# Designing a minibinder against a PPE family protein

Our target is a PPE family domain-containing protein from Pseudomonadota.

Target sequence: MAELAAPMGEWAVESLIQGAWMREYHEWEKATKSYFDGQCSRAGTAKPDWKGKVPGITRAASHVDRVRAQLSLFSATISEGTLAILDEQRNRINVAKHEDEYFATEQDYLDLINAVSAFWNELATQEEFTMSR

Starting binder sequence: MTVKYEKGGLKVEELSEDLYRVSYDDGSDFEASAEINTNKVSKINLTPKGFQAELMNLIAMLFESSDDELRILGFKLAIRLIRSYNAQVEREAQ

Backbone model:
């Protein structure tokens, strides 16, 4: 019976990875809501309904679906590769939360944080150009 | 060699792509540093015991950073620290 020496140690690593991974996604979700709420306020329009239906989406809308609608509304462009990674990570987080059978890897964390960074860098480049005009 | 973070007595230097020096000096009696290899189990000299506590505080601060590179560093350091501790416990159990 080696459960105390080996499994507990690696279980801690697995828990750290899973927690950090889920936190990075949650913080991105919160940040996008804050960002687009702010953009709507500056434009004098109603804030997005982050729980409502998304036009053209008949399935349950994901947060990425809602972000795409906001990007379109403000004529902002994020690469499809970046958005696809974020949506894939959202799906995997949902599986991990509800099935208890999937554990995040170090690479999952890195893929997520890099995609989040790419998202904001792509947006910032567009805002810098607009502000420079 | 690139300084990636320096504030409040805490400094993180990138020595090479996967090698970092973490140092802490807040002007008190305590002064400590460690070299961390984020891609392999490194020899972390965790003496004195006070340095272990300060290293955990460093990792927590890196995790809370708004800088993605610092959060990644904190993530990798935390994994390495846990695994180094587990290896030490296993050696002492023999």
């Amino acid at each position: 019976m080696a459960e105390l020496a080996a499994p507990m140690g690696e279980w801690a690593v697995e828990s750290l990875i899973q927690g950090a991974w889920m936190r990075e996604y949650h913080e991105w979700e919160k940040a996008t809501k804050s960002y687009f709420d702010g953009q709507c306020s500056r434009a004098g329009t109603a804030k997005p309904d982050w729980k409502g239906k998304v036009p053209g989406i008949t399935r349950a809308a994901s947060h990425v679906d809602r972000v795409r609608a906001q990007l379109s509304l403000f004529s902002a462009t994020i690469s499809e590769g970046t958005l696809a990674i974020l949506d894939e990570q959202r799906n995997r987080i949902n599986v991990a939360k509800h099935e208890d059978e999937y554990f995040a890897t170090e690479q999952d964390y890195l893929d997520l944080i890099n995609a989040v960074s790419a998202f904001w860098n792509e947006l910032a480049t567009q805002e810098e150009f607009t502000m420079s005009r | 060699m690139t300084v990636k973070y320096e504030k409040g007595g805490l400094k993180v230097e990138e020595l090479s792509e996967d090698l970092y020096r973490v140092s802490y000096d807040d002007g008190s009696d305590f002064e400590a540093s460690a070299e961390i290899n984020t891609n392999k189990v490194s020899k972390i000299n965790l003496t004195p015991k006070g340095f272990q506590a300060e290293l955990m505080n460093l990792i927590a601060m890196l995790f809370e950073s708004s800088d993605d590179e610092l959060r990644i560093l904190g993530f990798k350091l935390a994994i390495r620290l846990i695994r180094s501790y587990n290896a030490q416990v296993e050696r002492e159990a023999q």

All structures and binding changes here are computed predictions, not measurements.

Round 1. We take the starting design as our reference and try Ile79Glu. Ile79, on the binder's second helix, rests against the target's Val13, Ile17 and Glu106. Versus the reference, the variant is predicted to be a far weaker binder. It cannot be placed reliably on the target, plausibly because a carboxylate is unwelcome between hydrophobic side chains and another acid.

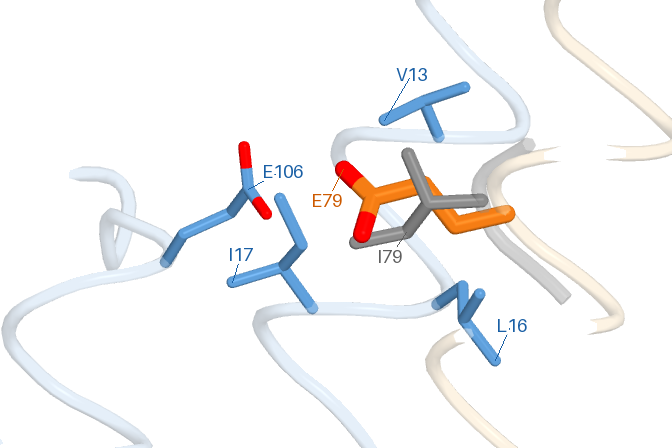
Ile79Glu is overlaid on the reference pose, with the old side chain gray, the new one orange, and target Val13, Leu16, Ile17 and Glu106 blue. Each close-up shows one of several predicted models, with close polar atoms joined by dashes; only those that persist from model to model count as bonds in the text.

Round 2. Ile72Trp/Asn86His changes two sites on that helix. Ile72 contacts target Leu110 and Ile113, while Asn86 hydrogen-bonds to the backbone of target Gly9. With this pair, the binder is expected to bind much less tightly. No dependable arrangement emerges. Tryptophan may be too bulky, or histidine may miss the hydrogen bond.

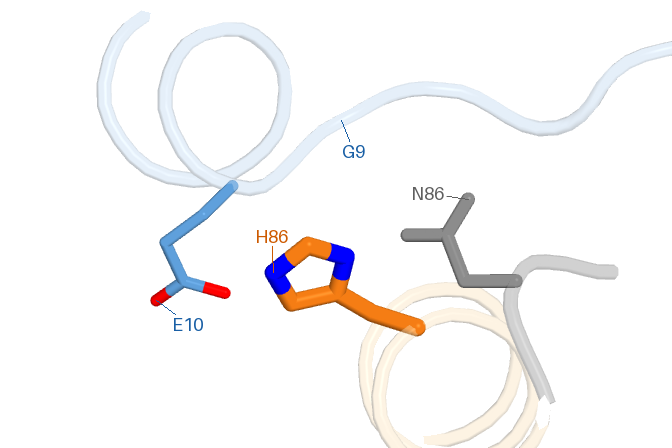
Asn86His is shown beside target Gly9 and Glu10.

Round 3. Next is Arg71His/Phe75Tyr, also on the second helix. Arg71 forms a salt bridge with target Glu24 and leans on Ile113; Phe75 sits among target Ile17, Ala20, Glu106 and Tyr109. Once both are in the sequence, predicted affinity is far lower. The pose becomes uncertain, perhaps through a lost charge pair or a buried hydroxyl.

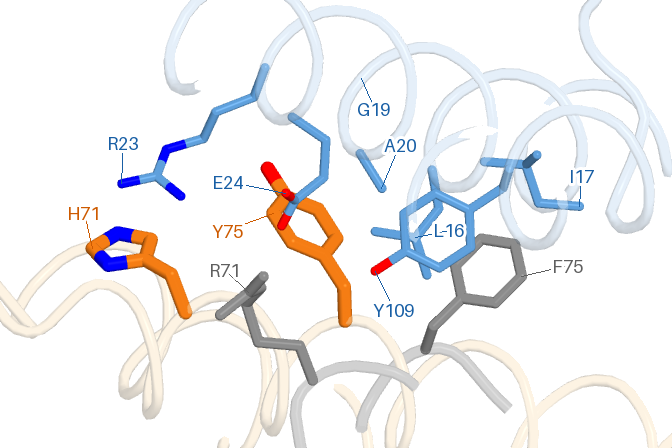
Arg71His/Phe75Tyr appears with target residues including Ile17, Ala20, Glu24 and Tyr109.

Round 4. Arg71Met alone replaces the arginine that meets target Glu24 and Ile113. As a result, much of the computed affinity is lost. There is no trustworthy pose to inspect, but methionine keeps a long chain while dropping the charge, which suggests the salt bridge matters.

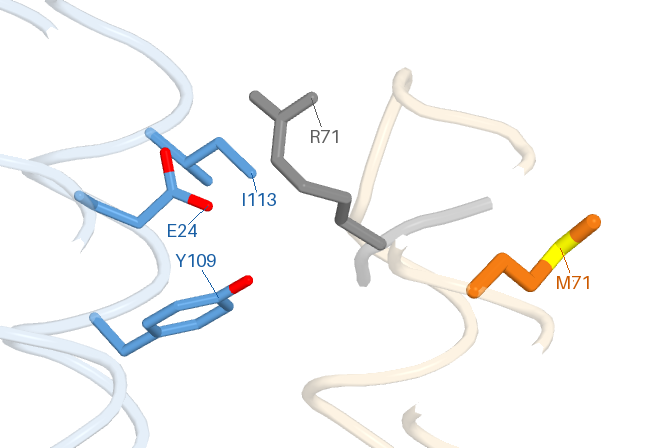
Arg71Met is overlaid on the reference pose near target Glu24, Tyr109 and Ile113.

Round 5. Ile79Met/Asn86Gln alters the binder's contacts with the target's Val13 patch and Gly9. Carrying these substitutions, the modelled complex appears far less stable than the reference. Its geometry is unresolved. Both replacements keep similar chemistry but add length and flexibility, so shape may be the problem at either site.

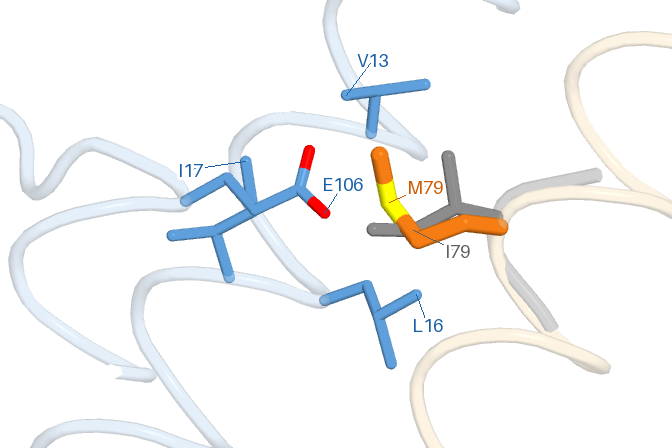
Ile79Met is shown with target Val13, Leu16, Ile17 and Glu106.

Round 6. Ile72Tyr/Phe75Ile adds a ring where the binder meets target Leu110 and Ile113, and removes the ring beside target Ile17, Ala20 and Tyr109. The predicted verdict: a large loss. The binder finds no clear seat, possibly because one site is overfilled and the other underfilled.

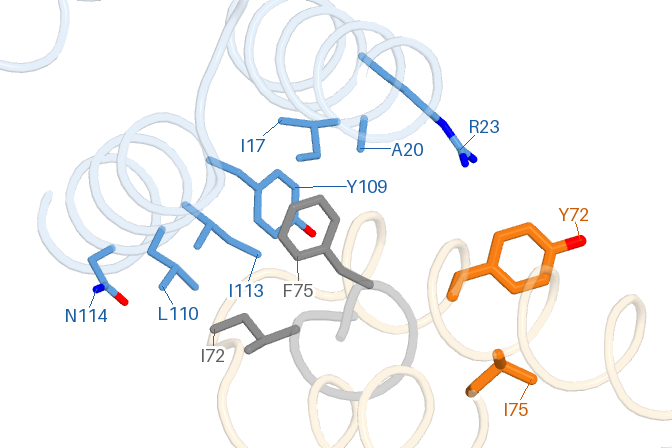
Ile72Tyr/Phe75Ile is overlaid on the reference pose near target Ile17, Ala20, Tyr109, Leu110 and Ile113.

Round 7. Lys76Glu/Ala78Val changes second-helix residues that only graze target Leu110 and Leu16, respectively. Against the reference, we expect a much weaker binder. No reliable pose results, and those light contacts do not explain so large an effect.

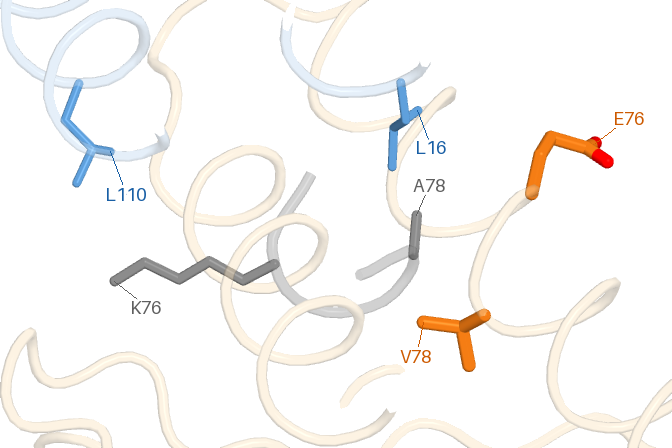
Lys76Glu/Ala78Val is overlaid on the reference pose beside target Leu16 and Leu110.

Round 8. Glu64Asp/Arg71Trp involves two salt bridges: first-helix Glu64 with target Arg23, and Arg71 with target Glu24. With this pair, the binder is modelled as binding far less tightly. Its placement is uncertain. Losing the arginine could suffice, as round 4 suggests, though the shorter acid may contribute.

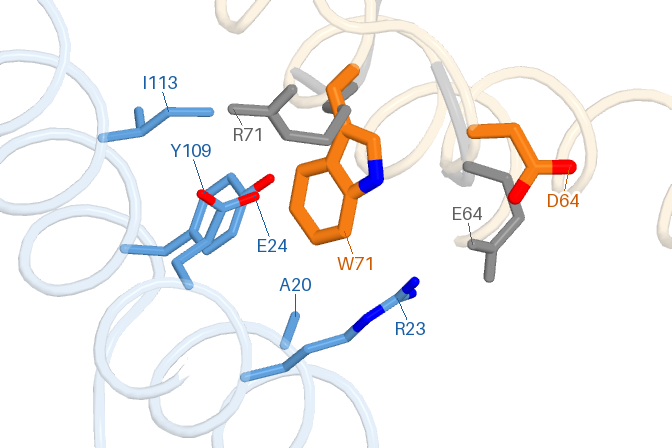
Glu64Asp/Arg71Trp is overlaid on the reference pose near target Arg23, Glu24 and Ile113.

Round 9. Now Ile72Tyr comes by itself, at the contact with target Leu110 and Ile113. Once it is in place, expected affinity is much lower. We get no dependable contacts, but the likely reading is that a large, rigid ring fits poorly against this target helix.

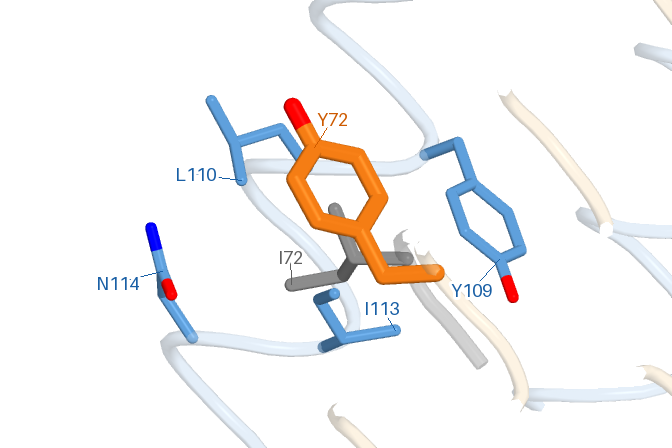
Ile72Tyr appears with target Tyr109, Leu110, Ile113 and Asn114.

Round 10. Ile79Met also comes alone, replacing the isoleucine against target Val13, Ile17 and Glu106. As a result, a great deal of predicted affinity is lost. The pose is again unsettled. Hydrophobicity seems insufficient here; the site may prefer a compact, branched side chain.

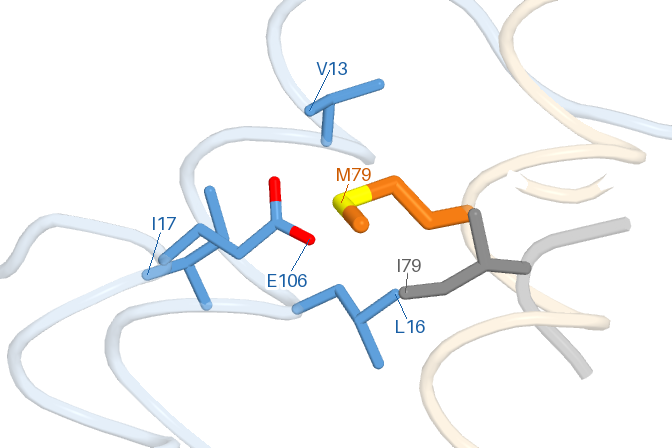
Ile79Met is drawn among target Val13, Leu16, Ile17 and Glu106.

Round 11. Ile72His/Ile79Val replaces both isoleucines, one against target Leu110 and Ile113, the other against Val13, Ile17 and Glu106. Carrying the pair, the modelled complex appears more stable, and this becomes the reference. His72 hydrogen-bonds to target Glu24 and rests on Ile113, while Val79 makes only light contact. The binder shifts, bringing its Pro48, Leu55 and Leu62 against target Ala5, Met8 and Leu16, although its Asp68 loses a hydrogen bond to target Ser117. Either substitution could be responsible, perhaps by allowing this reseating.

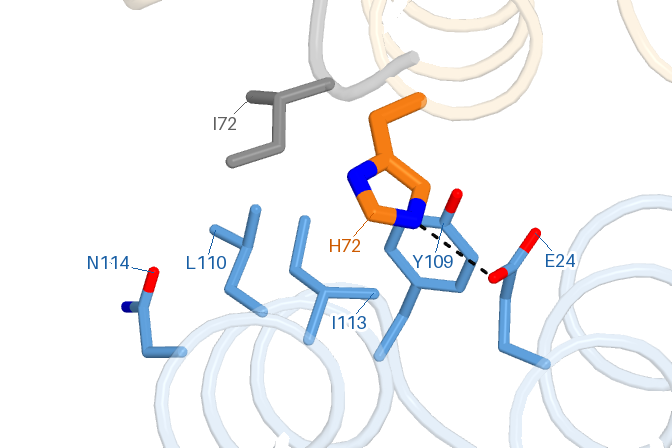
Ile72His is shown with target Glu24, Tyr109, Leu110, Ile113 and Asn114.

Round 12. His72Tyr/Asn86Glu replaces the histidine bonded to target Glu24, and the asparagine that now touches target Pro7 and hydrogen-bonds to the Met8 backbone. The computed verdict: a large loss. No convincing pose remains. Tyrosine may again be too big, though we cannot separate its effect from the glutamate's.

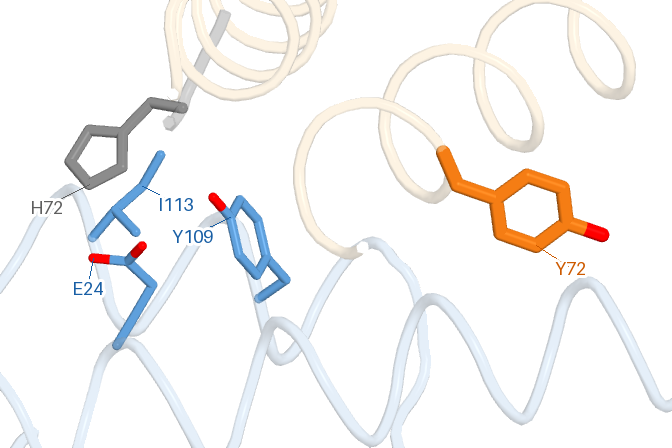
His72Tyr is overlaid on the reference pose near target Glu24, Tyr109 and Ile113.

Round 13. Consider Phe63Ile/Tyr85Trp. First-helix Phe63 covers target Leu16, Gly19 and Ala20, with a backbone hydrogen bond to Arg23; second-helix Tyr85 brushes target Ala5. Versus the reference, the variant is predicted to be far weaker. Ile63 keeps only the backbone bond, Trp85 makes little contact, and the binder shifts, losing the packing gained in round 11. Removing the phenyl ring is a plausible cause, but is not tested alone.

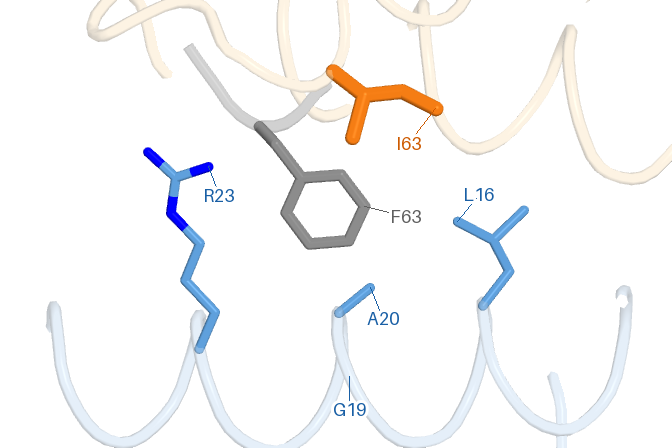
Phe63Ile appears beside target Leu16, Gly19, Ala20 and Arg23.

Round 14. His72Thr exchanges the ring that meets target Glu24 and Ile113 for a small, branched side chain. With it, the binder is expected to bind more tightly, giving us a new reference. Thr72 only skims the target, but binder Asp68 regains its bond to target Ser117, contacts Ile113 and no longer sits close to the like charge of Glu24. A small residue here may help by letting its neighbors settle.

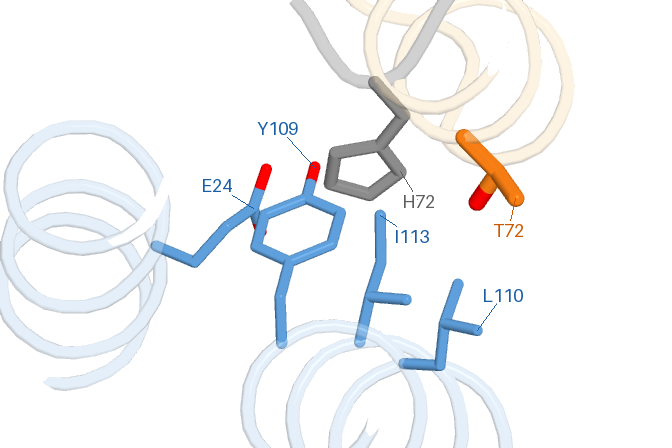
His72Thr is shown with target Glu24, Tyr109, Leu110 and Ile113.

Round 15. Arg83Thr replaces a second-helix arginine that pairs with target Glu10 and Glu106 and lies against Val13. Once it is in the sequence, computed affinity is far lower. Thr83 scarcely reaches target Val13, both salt bridges disappear and the pose moves. Spanning those acids probably takes both length and positive charge.

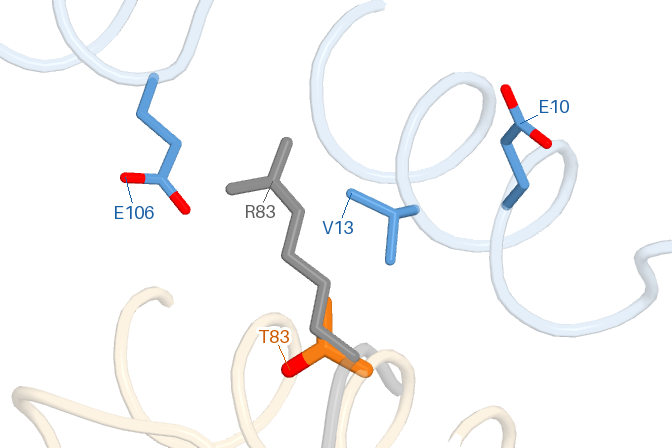
Arg83Thr is drawn with target Glu10, Val13 and Glu106.

Round 16. Take Glu54Leu/Asp68Tyr. First-helix Glu54 has no consistent target contact, while second-helix Asp68 meets target Ile113 and Ser117. As a result of the pair, predicted affinity is gained, and both substitutions join the reference. Tyr68 spreads across target Ile113, Val116, Ser117 and Trp120, a largely hydrophobic patch that should suit an aromatic ring. Leu54 still makes no lasting contact, so tyrosine is the likelier contributor, though neither is isolated.

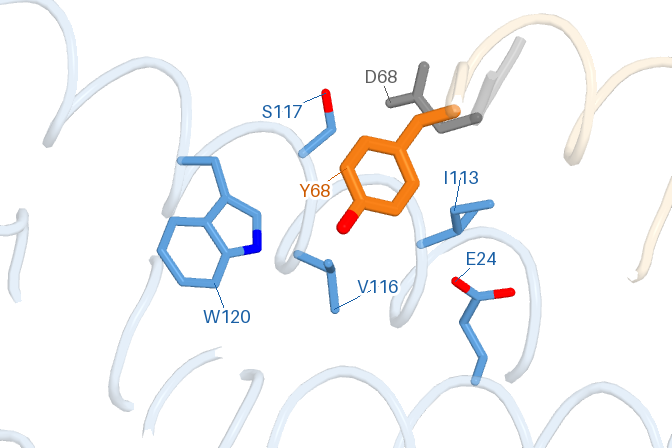
Asp68Tyr appears with target Glu24, Ile113, Val116, Ser117 and Trp120.

Round 17. In Thr72Met/Phe75Leu, the old threonine grazes target Leu110 and Ile113, and the old phenylalanine nestles among target Ile17, Ala20, Glu106, Tyr109 and Leu110. Carrying both substitutions, the modelled complex appears less stable than the reference. Met72 makes fuller contact, but Leu75 reaches a narrower patch, target Leu16, Ile17 and Tyr109. Binder Arg83 and Asn86 also lose their bonds to target Glu106 and Gly9. Leucine may underfill its site, or methionine may nudge the helix.

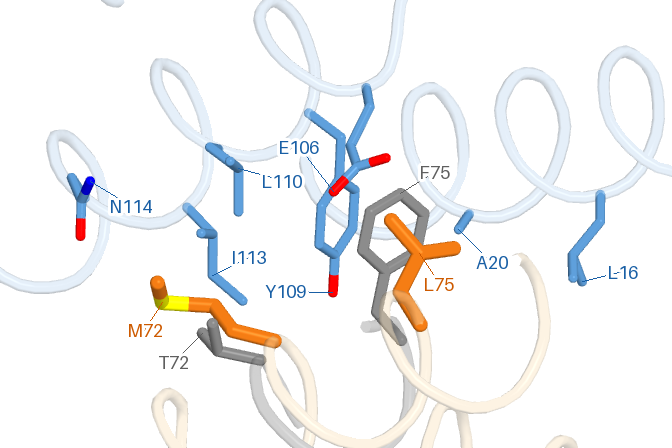
Thr72Met/Phe75Leu is shown with target residues including Leu16, Ala20, Tyr109, Leu110 and Ile113.

Round 18. Thr72Tyr changes only the threonine lying lightly against target Leu110 and Ile113. The predicted verdict: a large loss. Tyr72 presses against both, and binder Phe63 regains a backbone hydrogen bond to target Arg23, so the contacts do not explain the outcome. Excess bulk would fit the earlier tyrosine results.

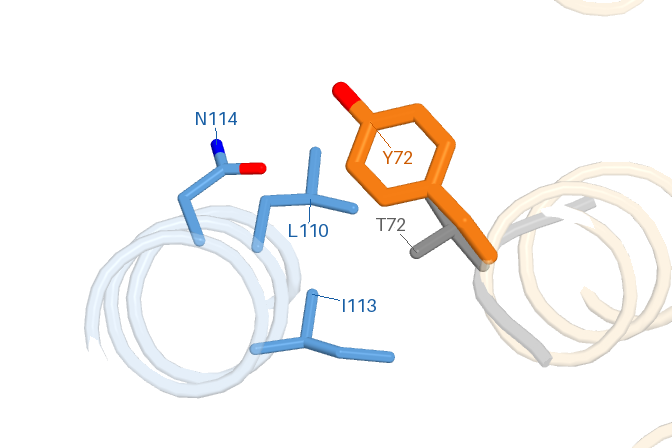
Thr72Tyr appears beside target Leu110, Ile113 and Asn114.

The best design overall comes from round 16 and carries Glu54Leu/Asp68Tyr/Ile72Thr/Ile79Val. It is predicted to bind far better than the start, with a confidently modelled interface.

Final binder sequence: MTVKYEKGGLKVEELSEDLYRVSYDDGSDFEASAEINTNKVSKINLTPKGFQALLMNLIAMLFESSDYELRTLGFKLAVRLIRSYNAQVEREAQ

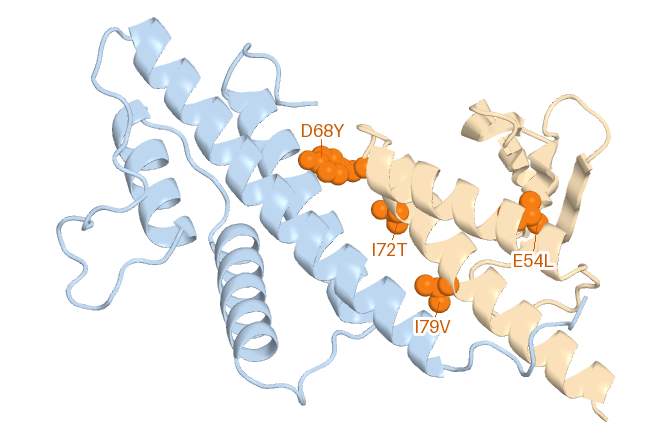
The whole final complex shows the target in pale blue and the binder in pale orange, with side chains that differ from the start as orange spheres.

So what does this target want? The predictions favor a second helix that combines positive charges with aromatic packing. Binder Arg71 pairs with target Glu24 and Glu27, Arg80 with Glu106, and Arg83 with Glu10 and Glu106. Binder Phe75 fills the space around target Ile17, Ala20 and Tyr109, while Tyr68 covers the patch from Ile113 to Trp120. Farther along, binder Ile82 meets target Ala12 and Val13, and Asn86 bonds to the Gly9 backbone. The first helix adds hydrophobic Ile59 against target Leu16, and Phe63 against Ala20 and Arg23.

Between these anchors, the predictions favor small, branched side chains: threonine at 72 and valine at 79, although valine's own contribution is never isolated. They argue most clearly against tyrosine at 72, methionine or glutamate at 79, and giving up the arginines at 71 or 83. Paired substitutions also caution against replacing Phe63, Phe75 or Asn86.